Client: The target is a thioesterase domain-containing protein, and its site is a patch of strands with adjoining loops. The binder is an antibody Fv.

Target sequence: MQIRTHLSIQRKWVGQALEVETDHFARASLVTTDAMVVDERGLVHGGFSFGLADYAAMLAVNHPNVVLTSVRVNFVHPVKVGDILLALARVVEKKENKRKVQVEIRVADHAVLEGEFYCVILEKHVFDIVGSSEN

Starting design: VH: QVQLVQSGAEVKKPGASVKVSCKASGYTFTEDYIHWVRQAPGQGLEWMGYILPYFGAAKYAQNFQDRVTMTRDTSISTAYMELSRLRSDDTAVYYCAREDDWKLKEKIKYYWGQGTTVTVSS VL: DIVMSQSPSSLSASVGDRVTITCKSSQSVKKPYSSKNLLAWYQQKPGKSPKLLIYWASNLASGVPDRFSGSGSGTDFTLTISSLQPEDFATYYCQQYDDPYTFGQGTKLEIK

In silico complex, binder last:
Amino acid sequence: MQIRTHLSIQRKWVGQALEVETDHFARASLVTTDAMVVDERGLVHGGFSFGLADYAAMLAVNHPNVVLTSVRVNFVHPVKVGDILLALARVVEKKENKRKVQVEIRVADHAVLEGEFYCVILEKHVFDIVGSSEN
Amino acid sequence: QVQLVQSGAEVKKPGASVKVSCKASGYTFTEDYIHWVRQAPGQGLEWMGYILPYFGAAKYAQNFQDRVTMTRDTSISTAYMELSRLRSDDTAVYYCAREDDWKLKEKIKYYWGQGTTVTVSS
Amino acid sequence: DIVMSQSPSSLSASVGDRVTITCKSSQSVKKPYSSKNLLAWYQQKPGKSPKLLIYWASNLASGVPDRFSGSGSGTDFTLTISSLQPEDFATYYCQQYDDPYTFGQGTKLEIK
């Protein structure tokens, strides 16, 4: 498998790709660290769970011009510093250039995030879209 | 099929260390957690921690934090649990376990190693 | 740690009986922001490794007969065997996997 998207992303913040099957499936993981906590009790900021989920979703589509358009997520369990997050992303709907990706993040046996990620595969880089009045 | 094969029984003296191995086959070793659980004679099960072999990163149960080390060798698909400063109440069967590949399953299934008996006696 | 208490500690029953084992946690294993109870049931026969029966309090694991069922929410949980079979002789454990993982002390089921 070859990663074709998000090549410049900072993996220490969003996680490491473990398995990628283009336009089908991805698995990614993030080790949580002291840099990610919101308090002295070790609660990890939900943005890191979200960042891992988004990265996994984009890897599951694995196209250089994929962009995220909308998301529905639930944060279903807190994350403590030292938890090792494992994300699974599956492309569950394909319609023309649109994709719906279902994502679950777990720590061992329990989910911490569940979500649906809606994205589009553009013909060219999003910054090269000129004169469009569309969304 | 997922298979976890553990090292053989060990007899140790108090104060020693033991290192139990768990060799995995039938799946991609690095991409999912390995748990360690023990069971003292006539007692219930006790979770010790997990490792994600890709990173070699582990999280330990609090009451083992200062005595347990979980490691792996990805070249031979083997996880290790080492328990130091052994006491007689560390006598137990030690298990490794992992969940089946969940990407295509509707129901959860777990695989367990056969167990490794560690006896700590003076 | 969340303490898990099982009742009874042992039990004798006949083939065909309905058997009920209870488990109580010292605090809820269902968080307000989650729909799921993070509770499992395991079966263990002498000399064998544990076998997962039930996860999320009520979901049957792969390959588990439907005579096994789980119920309950929050702190109070029940494992039921609707019609006891000879192969159900075992010790049964509940386990929470909310924070971190703890097991009940076990219920030994003997079949006459």

Consultant: Both the structures and the outcomes are computed, not measured: each effect on binding is estimated by scoring the interface of a predicted complex. HC and LC mark the binder's heavy and light chain residues, numbered sequentially along each chain; unmarked residues are the target's. Each step starts from the best design so far, the incumbent, and is compared with it.

Client: HC Phe55 lies against Gln16, Ser29 and Val31. What does HC F55L do?

Consultant: It scores far above the start and becomes the incumbent. Of those partners, the leucine keeps only Gln16. HC Trp102 gains a hydrogen bond to Glu104 and LC Lys31 reaches Pro78, while HC Tyr54 leaves Gln16 and LC Tyr101 leaves Ala108. A smaller side chain may let the antibody settle differently.

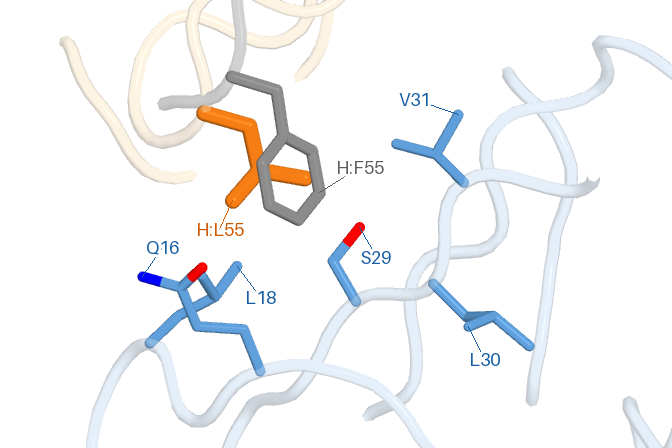
HC F55L, old side chain gray and new orange, with target residues including Gln16, Ser29 and Val31 in blue. Each close-up shows one of several predicted models, with close polar atoms joined by dashes; the text counts only contacts that most of the models share.

Client: LC Asp99 forms a salt bridge with Lys80. How about LC D99E?

Consultant: It comes out far behind in the prediction, and the complex cannot be placed reliably. The charge is unchanged, so the extra methylene may be hard to accommodate.

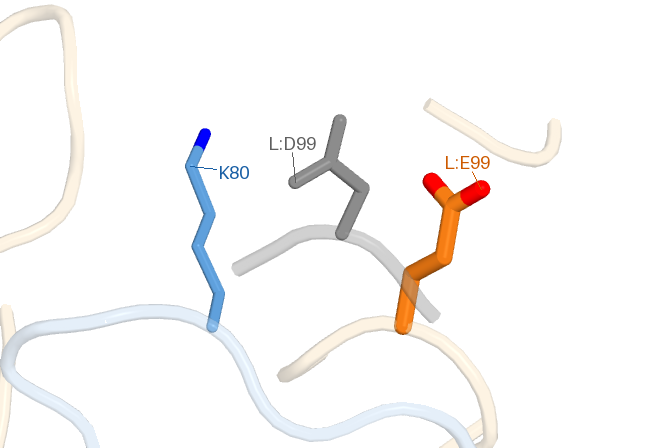
LC D99E beside Lys80.

Client: HC L52V changes a leucine resting on Ile84 and Leu86. How does it fare?

Consultant: It is far inferior by the score, with no dependable binding geometry. Valine is shorter and branches nearer the backbone, so it probably fits this hydrophobic patch poorly.

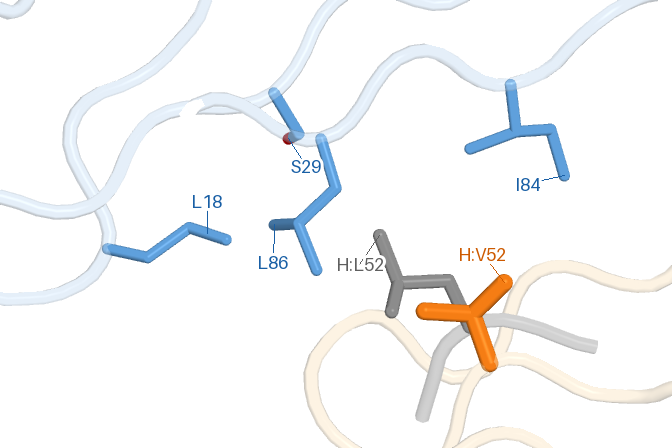
HC L52V with Leu18, Ser29, Ile84 and Leu86.

Client: This step pairs LC Y33F with LC S35D. The tyrosine touches Val76 and Pro78; the serine has no consistent partner. What happens?

Consultant: The pair scores below the incumbent. Neither new residue holds a lasting target contact, and LC Lys31 loses Pro78. The missing hydroxyl or the added charge could unsettle this binder loop, but their effects cannot be separated.

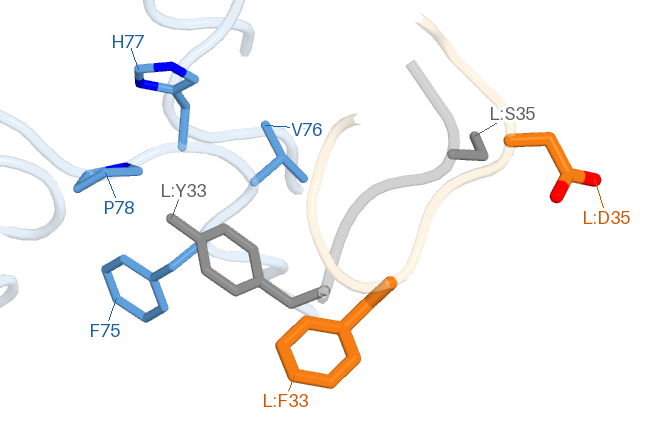
LC Y33F and LC S35D with Val76, His77 and Pro78.

Client: And HC L52Y, again replacing the leucine against Ile84 and Leu86?

Consultant: It is predicted to bind far more weakly, and no trustworthy arrangement emerges. With both a smaller and a larger residue losing, the position seems to need leucine's shape.

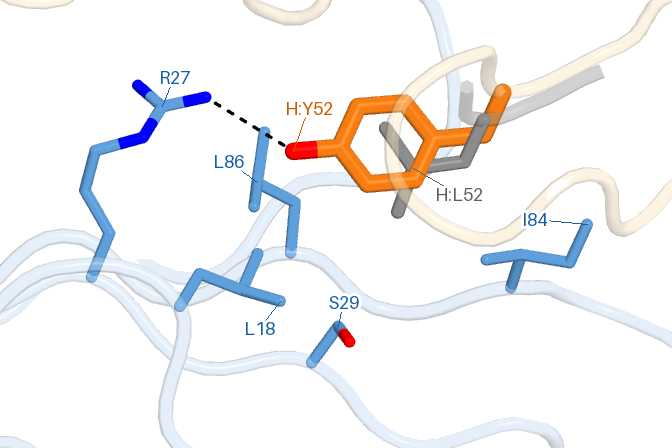
HC L52Y with Leu18, Arg27, Ile84 and Leu86.

Client: HC Lys103 sits near Arg27, another positive charge. What follows from HC K103L?

Consultant: It scores far below the incumbent, and its placement is uncertain. Removing a repulsion should help, so the contacts don't explain this. The position may prefer a long, charged side chain.

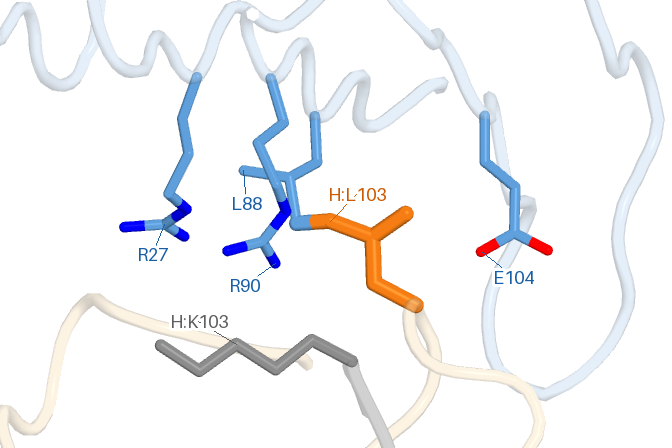
HC K103L with Arg27, Leu88, Arg90 and Glu104.

Client: HC Tyr54 leans on Leu18. What about HC Y54W?

Consultant: By the score, it is far inferior. Tryptophan still meets Leu18 but adds no partner, and LC Tyr33 loses Val76 and Pro78. The larger ring might shift the whole antibody.

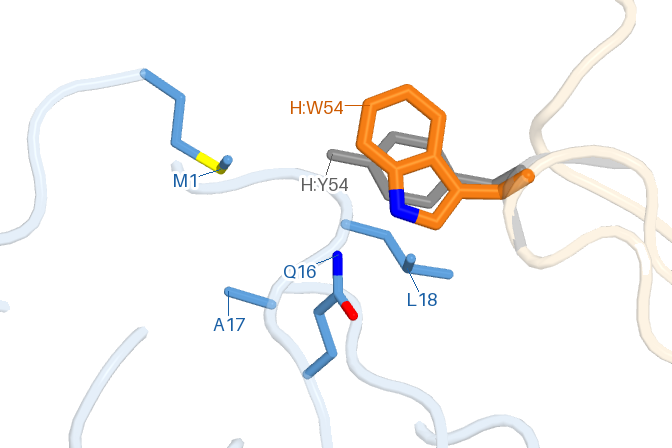
HC Y54W with Gln16, Ala17 and Leu18.

Client: What if HC Y54E replaces that same tyrosine on Leu18?

Consultant: That comes out ahead in the prediction and is carried forward. Glutamate retains Leu18 and adds a salt bridge to Arg27. Its methylenes probably supply enough nonpolar contact while its carboxylate pairs with the arginine.

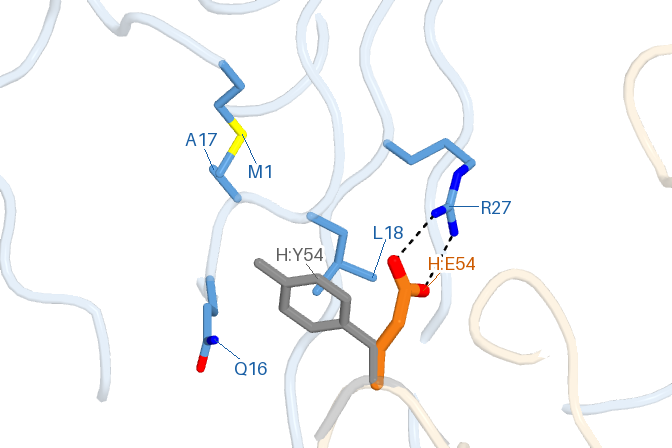
HC Y54E with Gln16, Leu18 and Arg27.

Client: LC S34W comes with LC D98Y. The serine grazes Val76, and the aspartate hydrogen-bonds to His77 through both backbone and side chain. What is the result?

Consultant: Together they score below the incumbent. Tryptophan lies against Asn74 and Val76, while tyrosine keeps the backbone bond to His77 but trades the other for packing. LC Lys31 leaves Pro78 and bonds to the Ala111 backbone. Losing the aspartate's bond may outweigh the added packing, though either mutation could be responsible.

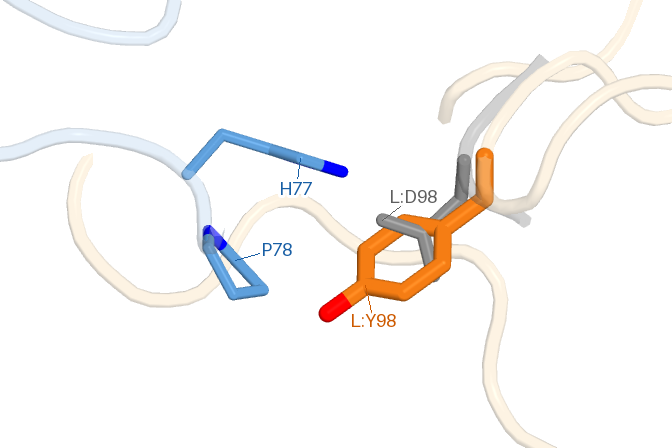
LC D98Y with His77 and Pro78.

Client: Now LC D98Y, at that His77 contact, accompanies HC Y33W. HC Tyr33 nestles against Ile84, Leu86, Arg106, Val107 and Ala108, hydrogen-bonding to the backbone of all but Val107. How does this compare?

Consultant: It comes out behind in the prediction. Tryptophan keeps most of the packing but none of those bonds, and LC Tyr98 behaves as before. Contacts appear elsewhere along Asp109 to Ala111, while HC Glu31 loses Arg27 and HC Trp102 loses Leu86. The hydroxyl of HC Tyr33 plausibly matters, but this step doesn't isolate it.

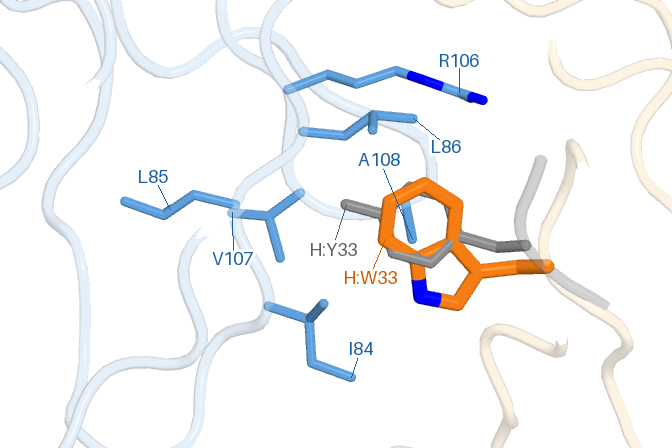
HC Y33W with Ile84, Leu86, Arg106 and Ala108.

Client: What about HC E99P with LC K31F? The glutamate bridges to Arg106 but sits near the negative Asp109; the lysine touches His77 and Pro78.

Consultant: The pair is superior by the score, and both join the incumbent. Proline only brushes Arg106 and Asp109, while phenylalanine covers Val76, His77 and Pro78. LC Tyr101 gains a bond to the Asp109 backbone and HC Lys59 meets Gly82, although HC Glu31 and LC Asp98 lose backbone bonds and LC Tyr33 leaves Val76. Reduced repulsion, aromatic packing or both may explain the gain.

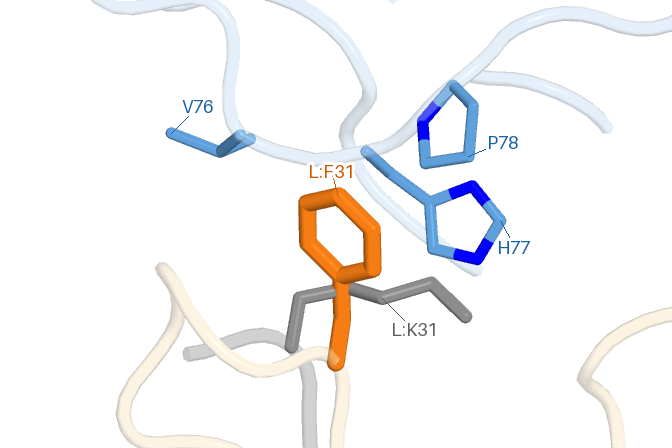
LC K31F with Val76, His77 and Pro78.

Client: LC S34I replaces the serine that skims Val76. Does it matter?

Consultant: It scores about level, so the incumbent stays. Isoleucine sits against Val76 and LC Tyr101 reaches Ala108, but HC Tyr33 loses its bond to the Leu86 backbone. The changes may offset each other.

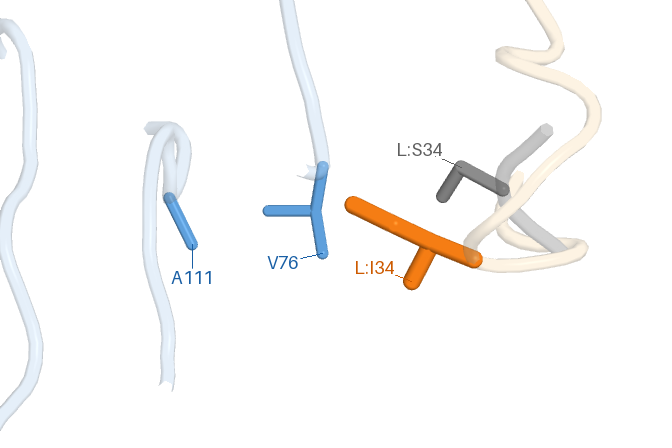
LC S34I with Val76 and Ala111.

Client: HC Lys103, still near Arg27, now bridges to Glu19, touches Phe25 and bonds through its backbone to Arg90. How does HC K103R do?

Consultant: Predicted binding is essentially unchanged, and lysine stays. Arginine gives up those contacts for a light touch on Leu88, and HC Trp102 loses Ala87. Given the leucine result, positive charge may matter more here than any particular contact.

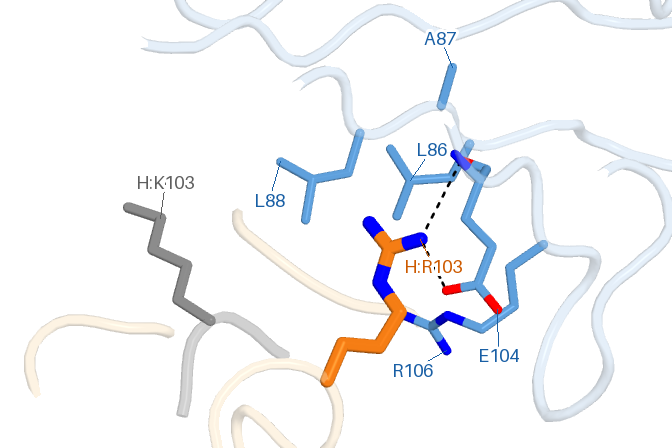
HC K103R, with the old binder overlaid on the new pose, near Leu88, Glu104 and Arg106.

Client: HC Ala58 makes only glancing contact with Ile84. What does HC A58R bring?

Consultant: It is inferior by the score. Arginine engages Ile84 no further, and HC Tyr33 loses its bond to the Leu86 backbone. That bond also disappears harmlessly with LC S34I, so the contacts leave this result unexplained.

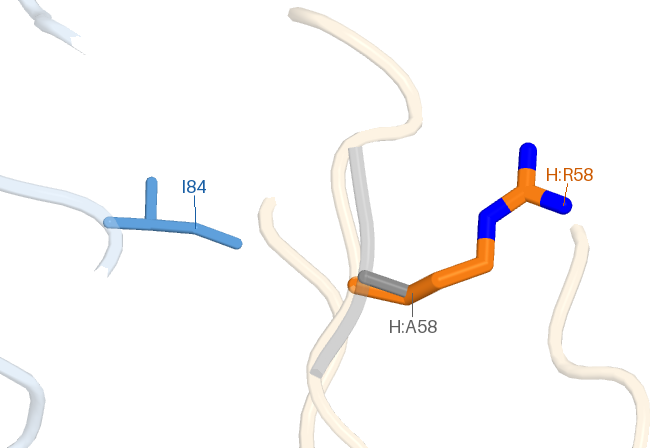
HC A58R beside Ile84.

Client: And HC A57I, where the alanine rests against Ile84?

Consultant: The prediction puts it far behind. Isoleucine keeps Ile84 and adds Val31, and HC Lys103 reaches Leu88, but HC Tyr50 loses its bond to the Ile84 backbone and HC Lys59 leaves Gly82. The extra bulk probably wedges this loop away from the target strand.

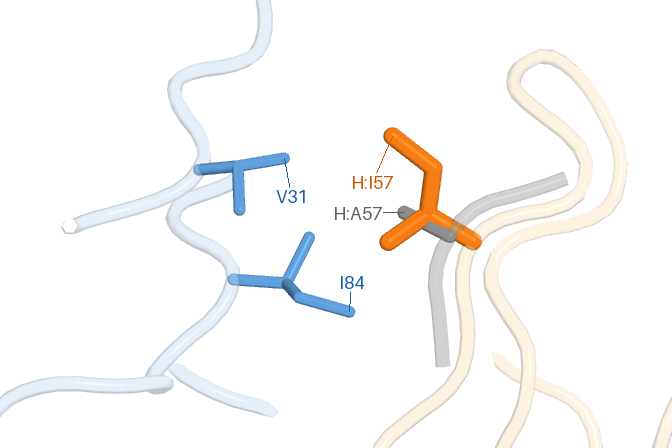
HC A57I with Val31 and Ile84.

Client: Which design is best overall?

Consultant: The one carrying HC Y54E, HC F55L, HC E99P and LC K31F. It scores far above the start, and its interface is predicted with confidence.

Final design: VH: QVQLVQSGAEVKKPGASVKVSCKASGYTFTEDYIHWVRQAPGQGLEWMGYILPELGAAKYAQNFQDRVTMTRDTSISTAYMELSRLRSDDTAVYYCARPDDWKLKEKIKYYWGQGTTVTVSS VL: DIVMSQSPSSLSASVGDRVTITCKSSQSVKFPYSSKNLLAWYQQKPGKSPKLLIYWASNLASGVPDRFSGSGSGTDFTLTISSLQPEDFATYYCQQYDDPYTFGQGTKLEIK

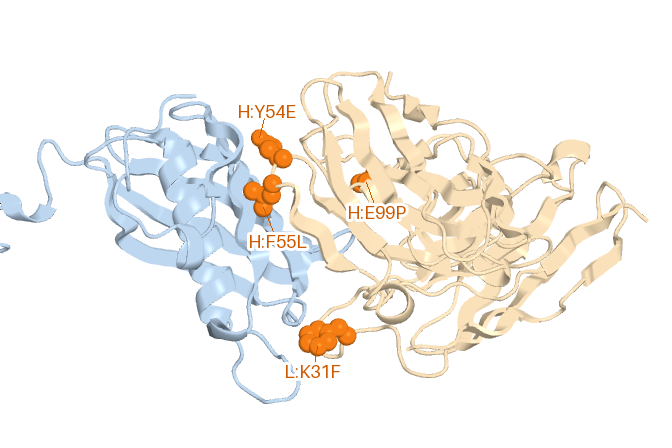
The final complex, target pale blue and binder pale orange, with side chains that differ from the start as orange spheres.

Client: What does this target want from a binder?

Consultant: The predictions favor a close fit over Ile84, Leu86 and Leu88, provided by HC Leu52, a small HC Ala57 and HC Trp102, with HC Tyr33 and HC Tyr50 also hydrogen-bonding to the target backbone. Around that center they favor complementary charges: HC Glu54 for Arg27, HC Asp32 for Arg106, HC Lys59 for Asp83 and the short LC Asp99 for Lys80. HC position 55 prefers leucine to phenylalanine, and HC position 103 accepts lysine or arginine. LC Phe31 over Val76 to Pro78 and HC Pro99 near Asp109 are supported only as a pair.

They disfavor resizing HC Leu52, lengthening LC Asp99, putting leucine at HC position 103, and adding bulk at HC positions 54, 57 or 58. Replacing the hydrogen-bonding side chains of HC Tyr33 or LC Asp98 also looks risky, though that evidence comes only from paired mutations.